A helical glutamine lay at the centre of the site that a nanobody addressed on a DUF305 domain-containing protein from a Pseudonocardiales bacterium. Glutamates flanked it, and a hydrophobic patch lay beyond. All structures and binding outcomes here were computational estimates, and none was measured.

Target: MSRPATDPGSPVQPESPGTLAEAQHAVASCRPAPTALLSEWLAYHQRSAAWYAEVAEIDRGHHHEALAMAEQHRELAKKIKTQISAQRPIGEEDRG

Starting nanobody: QVQLVESGGALVQPGGSLRLSCAASGRTSGINGMRWYRQAPGKEREWVAYISYVTGRKLYEDSVKGRFTISRDDARNTVYLQMNSLKPEDTAVYYCAASLLIGYDLIDYWGQGTQVTVSS

Co-folded model of the target and the binder:
């Protein structure tokens, strides 16, 4: 009897983590490169905040911790969004 | 790089109070938030409290809500955990953790912990 033991190792994308530990892993896996665009960092923090907010309602034993993590990412996303609006011309970064 | 040093841990009787301190030194201007965790022997580390350096919002684990208060003193780069109505189940090593903004990323730094023992 043969087995498809070498079936595809298709990457499993972290779409909807169900526990705080899974959310932390997914967030770490999606971290942009240090040189990534501000828009990429914004999207990363917005997604991270959404994952933690969702997990807070699913993984009830970690409800408040997940909300705290969501808060941190949301606050940083808001800061980056403001910076993008203020720094649309690249030469304006040093005003801050 | 940031160094965090917890202090204030002690042996205290049930119903007593303690105030823990988490003093930050080094590049403290990047701190975005502070958390307290605790770990009792043989148990997984659990989150206790959080304070945002951006909004001042505070959150607590349900079992400490109403008994513990997190606060900060910016002038001293220190966060406190006021613990009242202490119970034997509060016995643990307490750790603070800082989330630092480095570039656009949040990186966690941890203290070494301070022992709290609640016993008759």
């Amino acid at each position: 009897m043969s087995r498809p033991a070498t079936d595809p190792g298709s990457p499993v994308q972290p779409e909807s983590p169900g526990t705080l530990a899974e959310a932390q892993h997914a967030v770490a896996s999606c971290r942009p490169a240090p040189t990534a665009l501000l828009s990429e960092w914004l999207a990363y923090h917005q997604r991270s905040a959404a994952w933690y907010a969702e997990v807070a309602e699913i993984d009830r034993g970690h409800h408040h911790e997940a909300l705290a993590m969501a808060e941190q990412h949301r606050e940083l996303a808001k800061k980056i969004k403001t910076q993008i609006s203020a720094q649309r011309p690249i030469g304006e970064e040093d005003r801050g | 790089q940031v160094q965090l040093v917890e202090s204030g841990g002690a042996l205290v009787q049930p119903g007593g109070s303690l105030r823990l301190s988490c003093a930050a030194s080094g590049r403290t201007s990047g701190i975005n938030g502070m958390r307290w965790y605790r770990q009792a022997p043989g148990k997984e580390r659990e989150w206790v409290a959080y304070i945002s350096y951006v909004t001042g919002r505070k959150l607590y684990e349900d079992s400490v809500k109403g008994r513990f208060t997190i606060s900060r003193d910016d002038a001293r780069n220190t966060v406190y955990l006021q613990m009242n109505s202490l119970k034997p189940e509060d016995t643990a090593v307490y750790y603070c953790a800082a989330s630092l903004l480095i570039g656009y990323d949040l990186i966690d730094y941890w203290g070494q912990g301070t022992q709290v023992t609640v016993s008759s």

Numbering ran sequentially along each chain, following no antibody convention. Each mutant was compared with the template, the best design so far, and its changes were carried forward only where stated.

## Mutant 1: D105E

In the binder's CDR3, D105 rested against target R31 and W41 and formed a salt bridge with R31. Predicted affinity fell sharply with glutamate. No reliable pose emerged, but since the charge was conserved, the extra length was probably at fault.

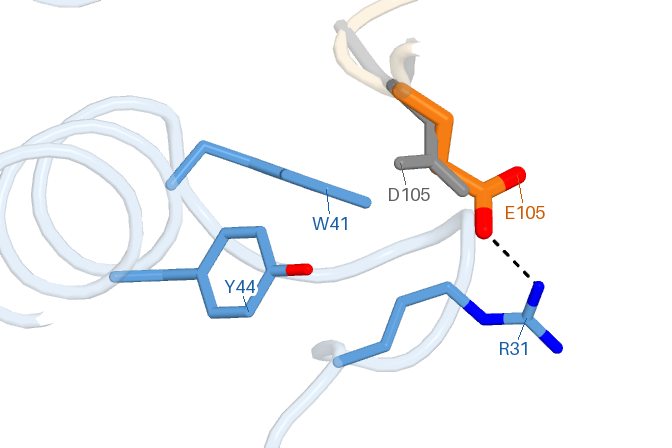
D105E, with the old side chain gray, the new one orange, and target R31, W41 and Y44 blue. The close-ups each come from a single predicted structure, whose polar contacts are dashed; the text goes by what most predictions agree on, which may be fewer bonds.

## Mutant 2: V54N and Y104Q

V54 in CDR2 touched target E75. Y104 in CDR3 nestled among target L38, W41, I80 and Q83, hydrogen bonding to Q83 and, through its backbone, to H45. The pair was predicted to weaken binding. The pose was uncertain; lost hydrophobic contact was plausible, although neither change could be blamed alone.

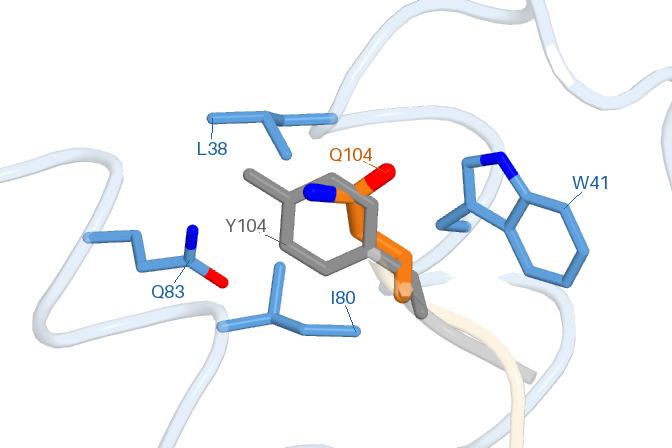
Y104Q beside target L38, W41, I80 and Q83.

## Mutant 3: Y50W

Y50 in CDR2 lay against target A68 and the central glutamine, Q72. With tryptophan, predicted affinity rose, and this mutant became the template. W50 kept those contacts, reached target E71 and hydrogen bonded to Q72, while binder R35 lost its bond to Q72. The broader ring probably covered the helix better while supplying its own hydrogen bond donor.

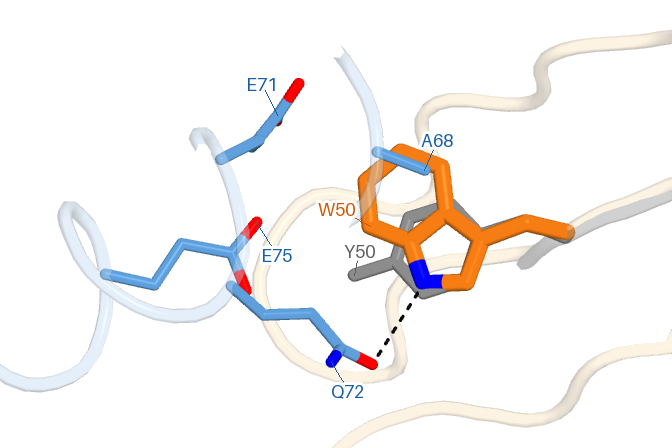
Y50W with target A68, E71, Q72 and E75.

## Mutant 4: N32L and T55S

N32 in CDR1 grazed target Q72 and E75, while T55 in CDR2 leaned on E75 and hydrogen bonded to it and E71. Predicted affinity was essentially unchanged. L32 brushed target L76, and S55 kept only the bond to E75. The effects may have been small or offsetting.

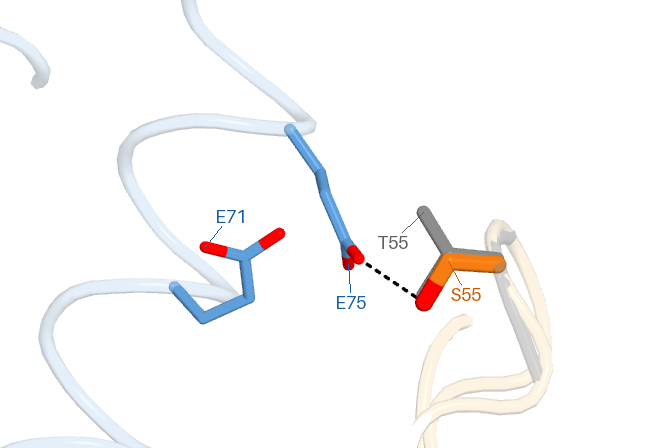
T55S near target E71 and E75.

## Mutant 5: L106V

L106 in CDR3 sat against target Q72 and L76. Valine was predicted to weaken binding greatly. It touched the same residues, so the contacts offered no explanation, though a shorter, beta-branched side chain may have filled the space less snugly.

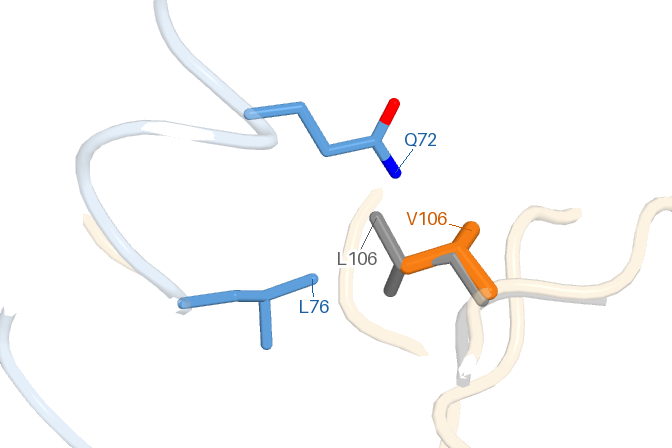
L106V beside target Q72 and L76.

## Mutant 6: S52R

The hydroxyl of S52 in CDR2 hydrogen bonded to target E75. Arginine brought a steep fall in predicted affinity. R52 lay against E75 and formed a salt bridge with it, but binder V54 and L59 lost contact with target E75 and L67, respectively. Its bulk probably displaced the loop, outweighing the favorable charge.

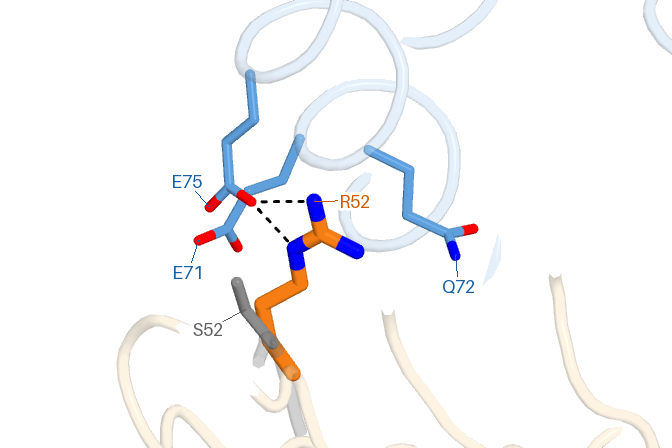
S52R with target E71, Q72 and E75.

## Mutant 7: S99A

S99 in CDR3 made a hydrogen bond to target Q72. Alanine was predicted to strengthen binding and joined the template. A99 scarcely reached Q72, leaving the gain unexplained by contacts. Perhaps the serine's bond had not repaid the cost of stripping water from its hydroxyl.

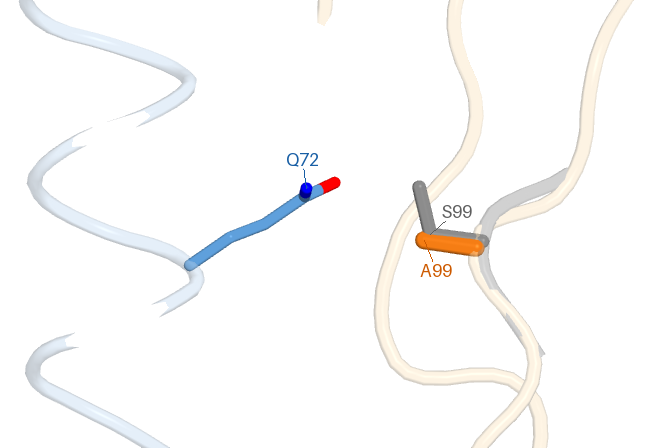
S99A next to target Q72.

## Mutant 8: N32L

Binder N32 still made only glancing contact with target Q72 and E75. With leucine as the sole change, predicted affinity fell. L32 skimmed target E75 and L76, apparently burying too little surface in this setting to compensate for the lost amide.

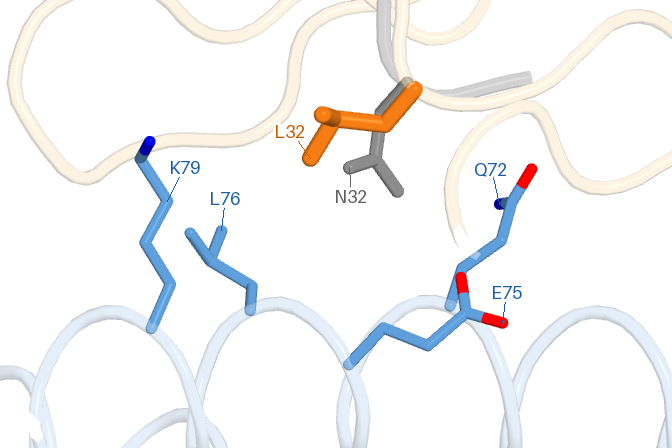
N32L near target Q72, E75, L76 and K79.

## Mutant 9: R57K and L101Y

R57 in CDR2 formed a salt bridge with target E71, and L101 in CDR3 met target L76. Together the changes were predicted to weaken binding severely. The complex could not be modelled reliably. Lysine's shorter reach or tyrosine's bulk might have been responsible.

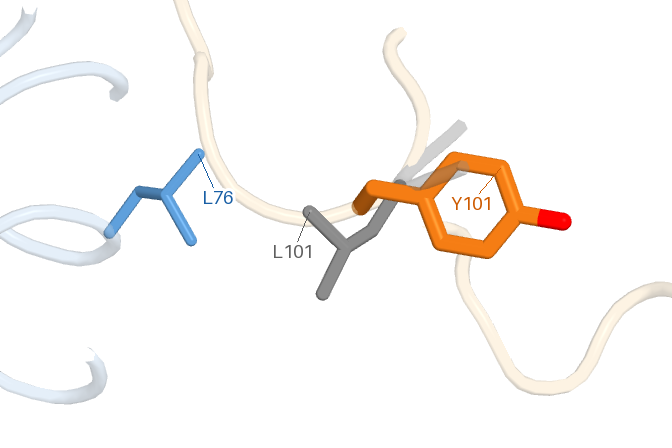
L101Y near target L76, with the mutant laid onto the template's pose.

## Mutant 10: G33R

G33 in CDR1 lay just within reach of target Q72. Predicted affinity dropped far below the template's with arginine. R33 pressed against Q72, hydrogen bonded to it and formed a salt bridge with target E75. However, binder W50 lost its hold on Q72 and S52 its bond to E75, suggesting that arginine had crowded out better partners.

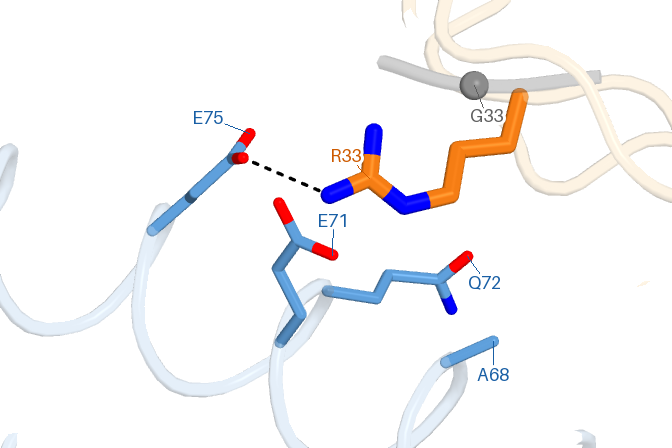
G33R with target A68, E71, Q72 and E75.

## Mutant 11: L59F and L101Y

L59 in CDR2 covered target L67 and A68, while binder L101 touched target L76. Making both aromatic sharply lowered predicted affinity. No dependable pose resulted. The rings may have been too large; L101Y was shared with mutant 9 but was never tested alone.

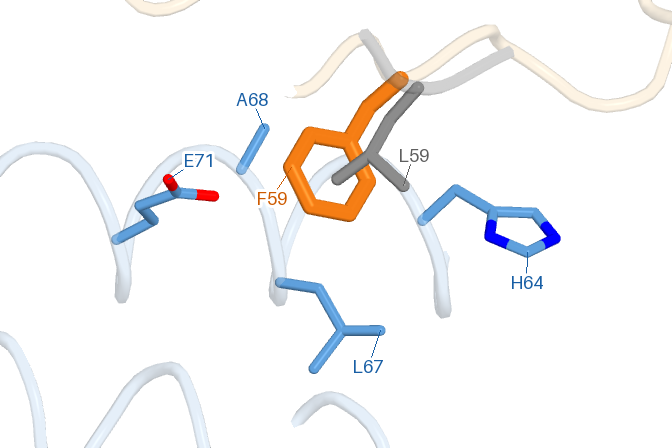
L59F beside target H64, L67, A68 and E71.

## Mutant 12: Y104L

Binder Y104 spanned the target's hydrophobic patch of L38, W41 and I80 and bonded to Q83. Leucine was predicted to weaken binding markedly. Its placement was uncertain, but hydrophobicity alone seemed a poor substitute for tyrosine's long, flat, polar-tipped shape.

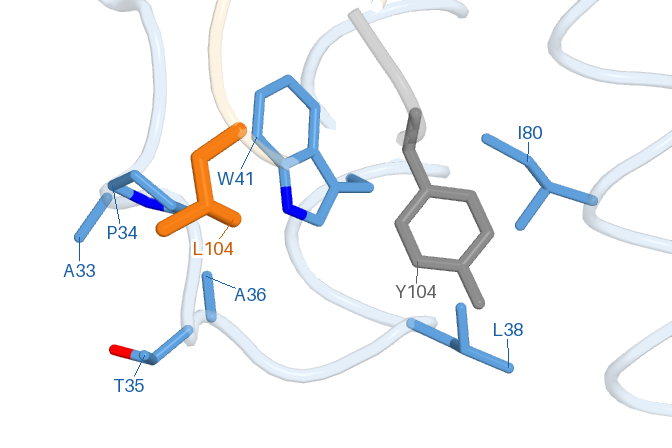
Y104L laid onto the template's pose, near target residues including L38, W41 and I80.

## Mutant 13: W50Y and V54T

Binder W50 covered target A68, E71 and Q72 and bonded to Q72, while V54 touched target E75. Predicted affinity fell with this pair. T54 kept its contact, whereas Y50 lost E71 and the hydrogen bond, and binder R35 bonded to Q72 again. This mirrored mutant 3, making the reversion a likely contributor.

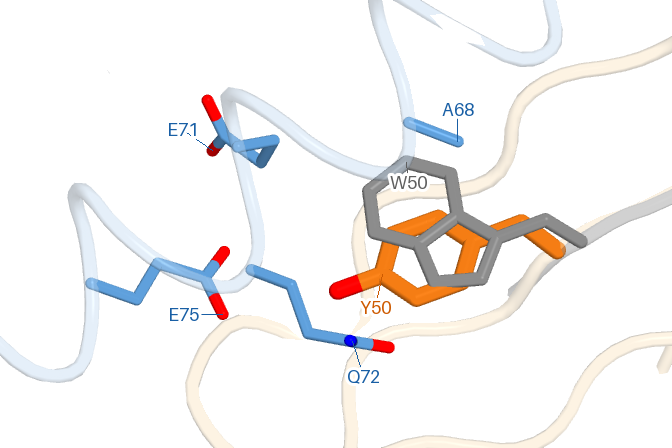
W50Y with target A68, E71, Q72 and E75.

## Mutant 14: N32L and V54G

Binder N32 lightly brushed target Q72 and E75, and binder V54 rested on E75. The combination was predicted to strengthen binding and became the template. G54 hardly touched E75, but L32 now packed against target L76 and made a backbone hydrogen bond to Q72. Since N32L alone had been unfavorable, glycine may have let the loops settle closer, although V54G was not tested separately.

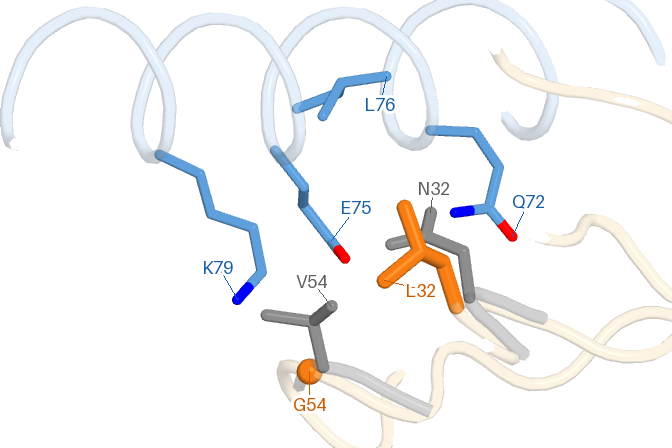
N32L and V54G with target Q72, E75, L76 and K79.

## Mutant 15: T55Y

In this template, binder T55 only grazed target E71 and E75. Tyrosine caused a large fall in predicted affinity. Y55 lay against E75, but binder L32 lost its backbone bond to Q72. The ring may have wedged the loops away from the helix.

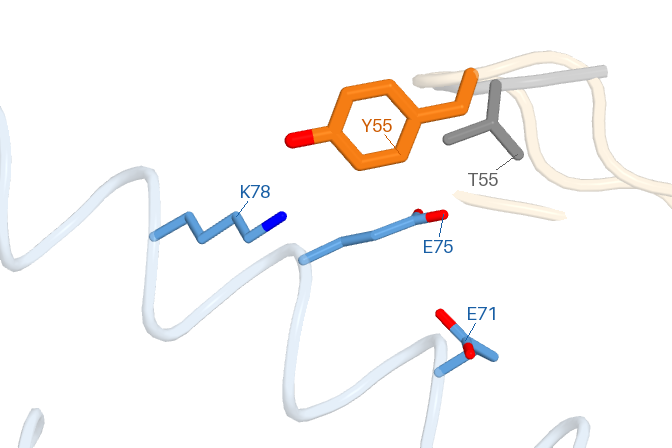
T55Y near target E71, E75 and K78.

## Mutant 16: L59V

Binder L59 contacted target L67 and A68. Shortening it to valine was predicted to weaken binding. V59 touched target H64 instead, probably lacking the reach to cover the nonpolar pair.

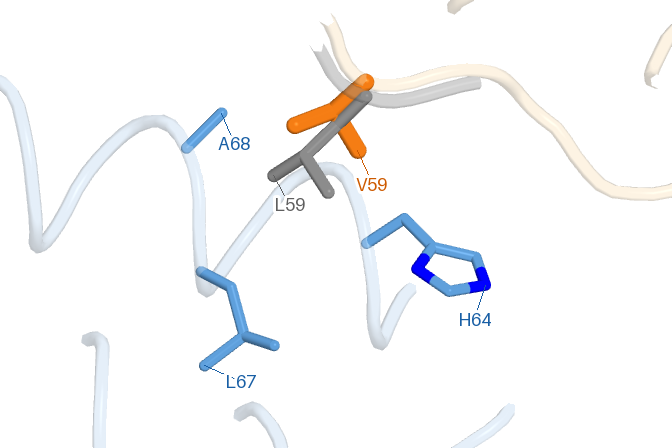
L59V beside target H64, L67 and A68.

## Mutant 17: S52T

Binder S52 still donated its hydrogen bond to target E75. With threonine, predicted affinity fell steeply. T52 traded that bond for contact with target E71; binder L32 and W50 lost their bonds to Q72, and L32 left target L76. Even an added methyl group seemed enough to disturb this junction.

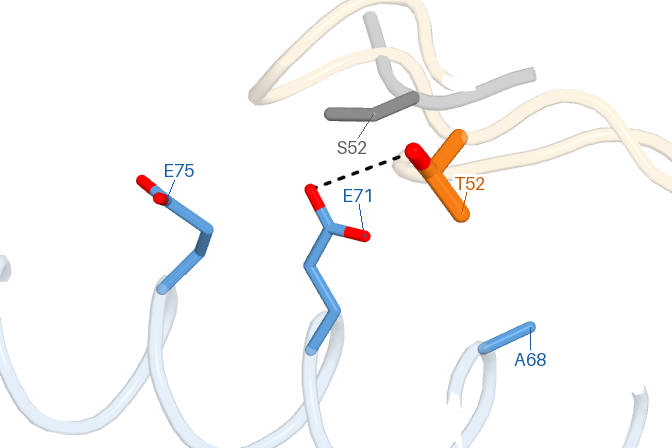
S52T with target A68, E71 and E75.

## Mutant 18: Y104R

Binder Y104 lay among target L38, W41, I80 and Q83, bonding to Q83 and H45. Arginine was predicted to weaken binding greatly. R104 retained L38, W41 and the backbone bond to H45 but lost I80 and Q83, and binder L32 lost its bond to Q72. A flexible, charged side chain probably suited this largely nonpolar patch poorly.

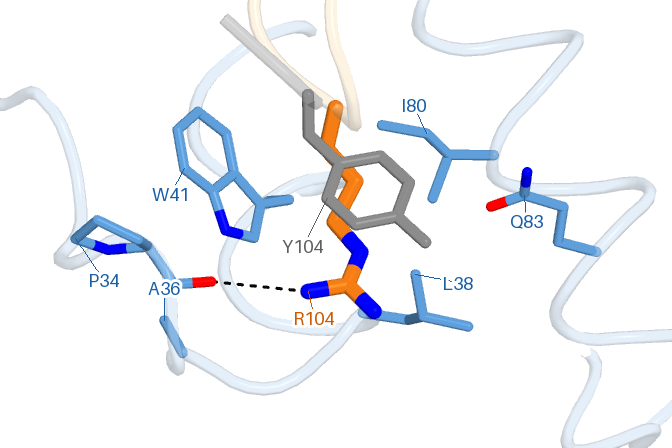
Y104R among target residues including L38, W41, I80 and Q83.

## What the target favored

The best design was mutant 14, carrying N32L, Y50W, V54G and S99A. Its interface was modelled with confidence, and its predicted affinity was far above that of the starting nanobody.

Final nanobody: QVQLVESGGALVQPGGSLRLSCAASGRTSGILGMRWYRQAPGKEREWVAWISYGTGRKLYEDSVKGRFTISRDDARNTVYLQMNSLKPEDTAVYYCAAALLIGYDLIDYWGQGTQVTVSS

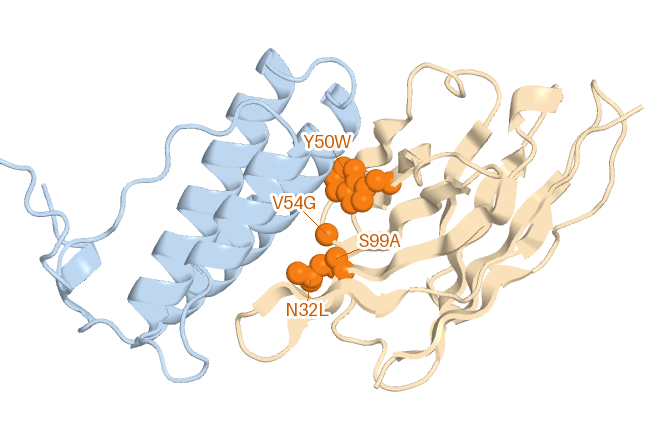
The final complex, with the target pale blue, the binder pale orange and side chains that differ from the start as orange spheres.

In the binder's CDR3, the predictions favored tyrosine at 104 for the patch around target W41, a short acid at 105 for target R31, and leucines at 101 and 106 against target L76. Around target Q72 and E75, they favored binder tryptophan at 50, serine at 52 and alanine at 99, with leucine at 32 when accompanied by glycine at 54. Binder L59 covered target L67 and A68, while the framework's unvaried Y37, W47, D62 and K65 met target H64 and E65.

The predictions disfavored replacing binder Y104, lengthening D105, shortening L59 or L106, and adding bulk at 33, 52 or 55. Even a new salt bridge was a poor exchange when neighboring contacts were lost with it.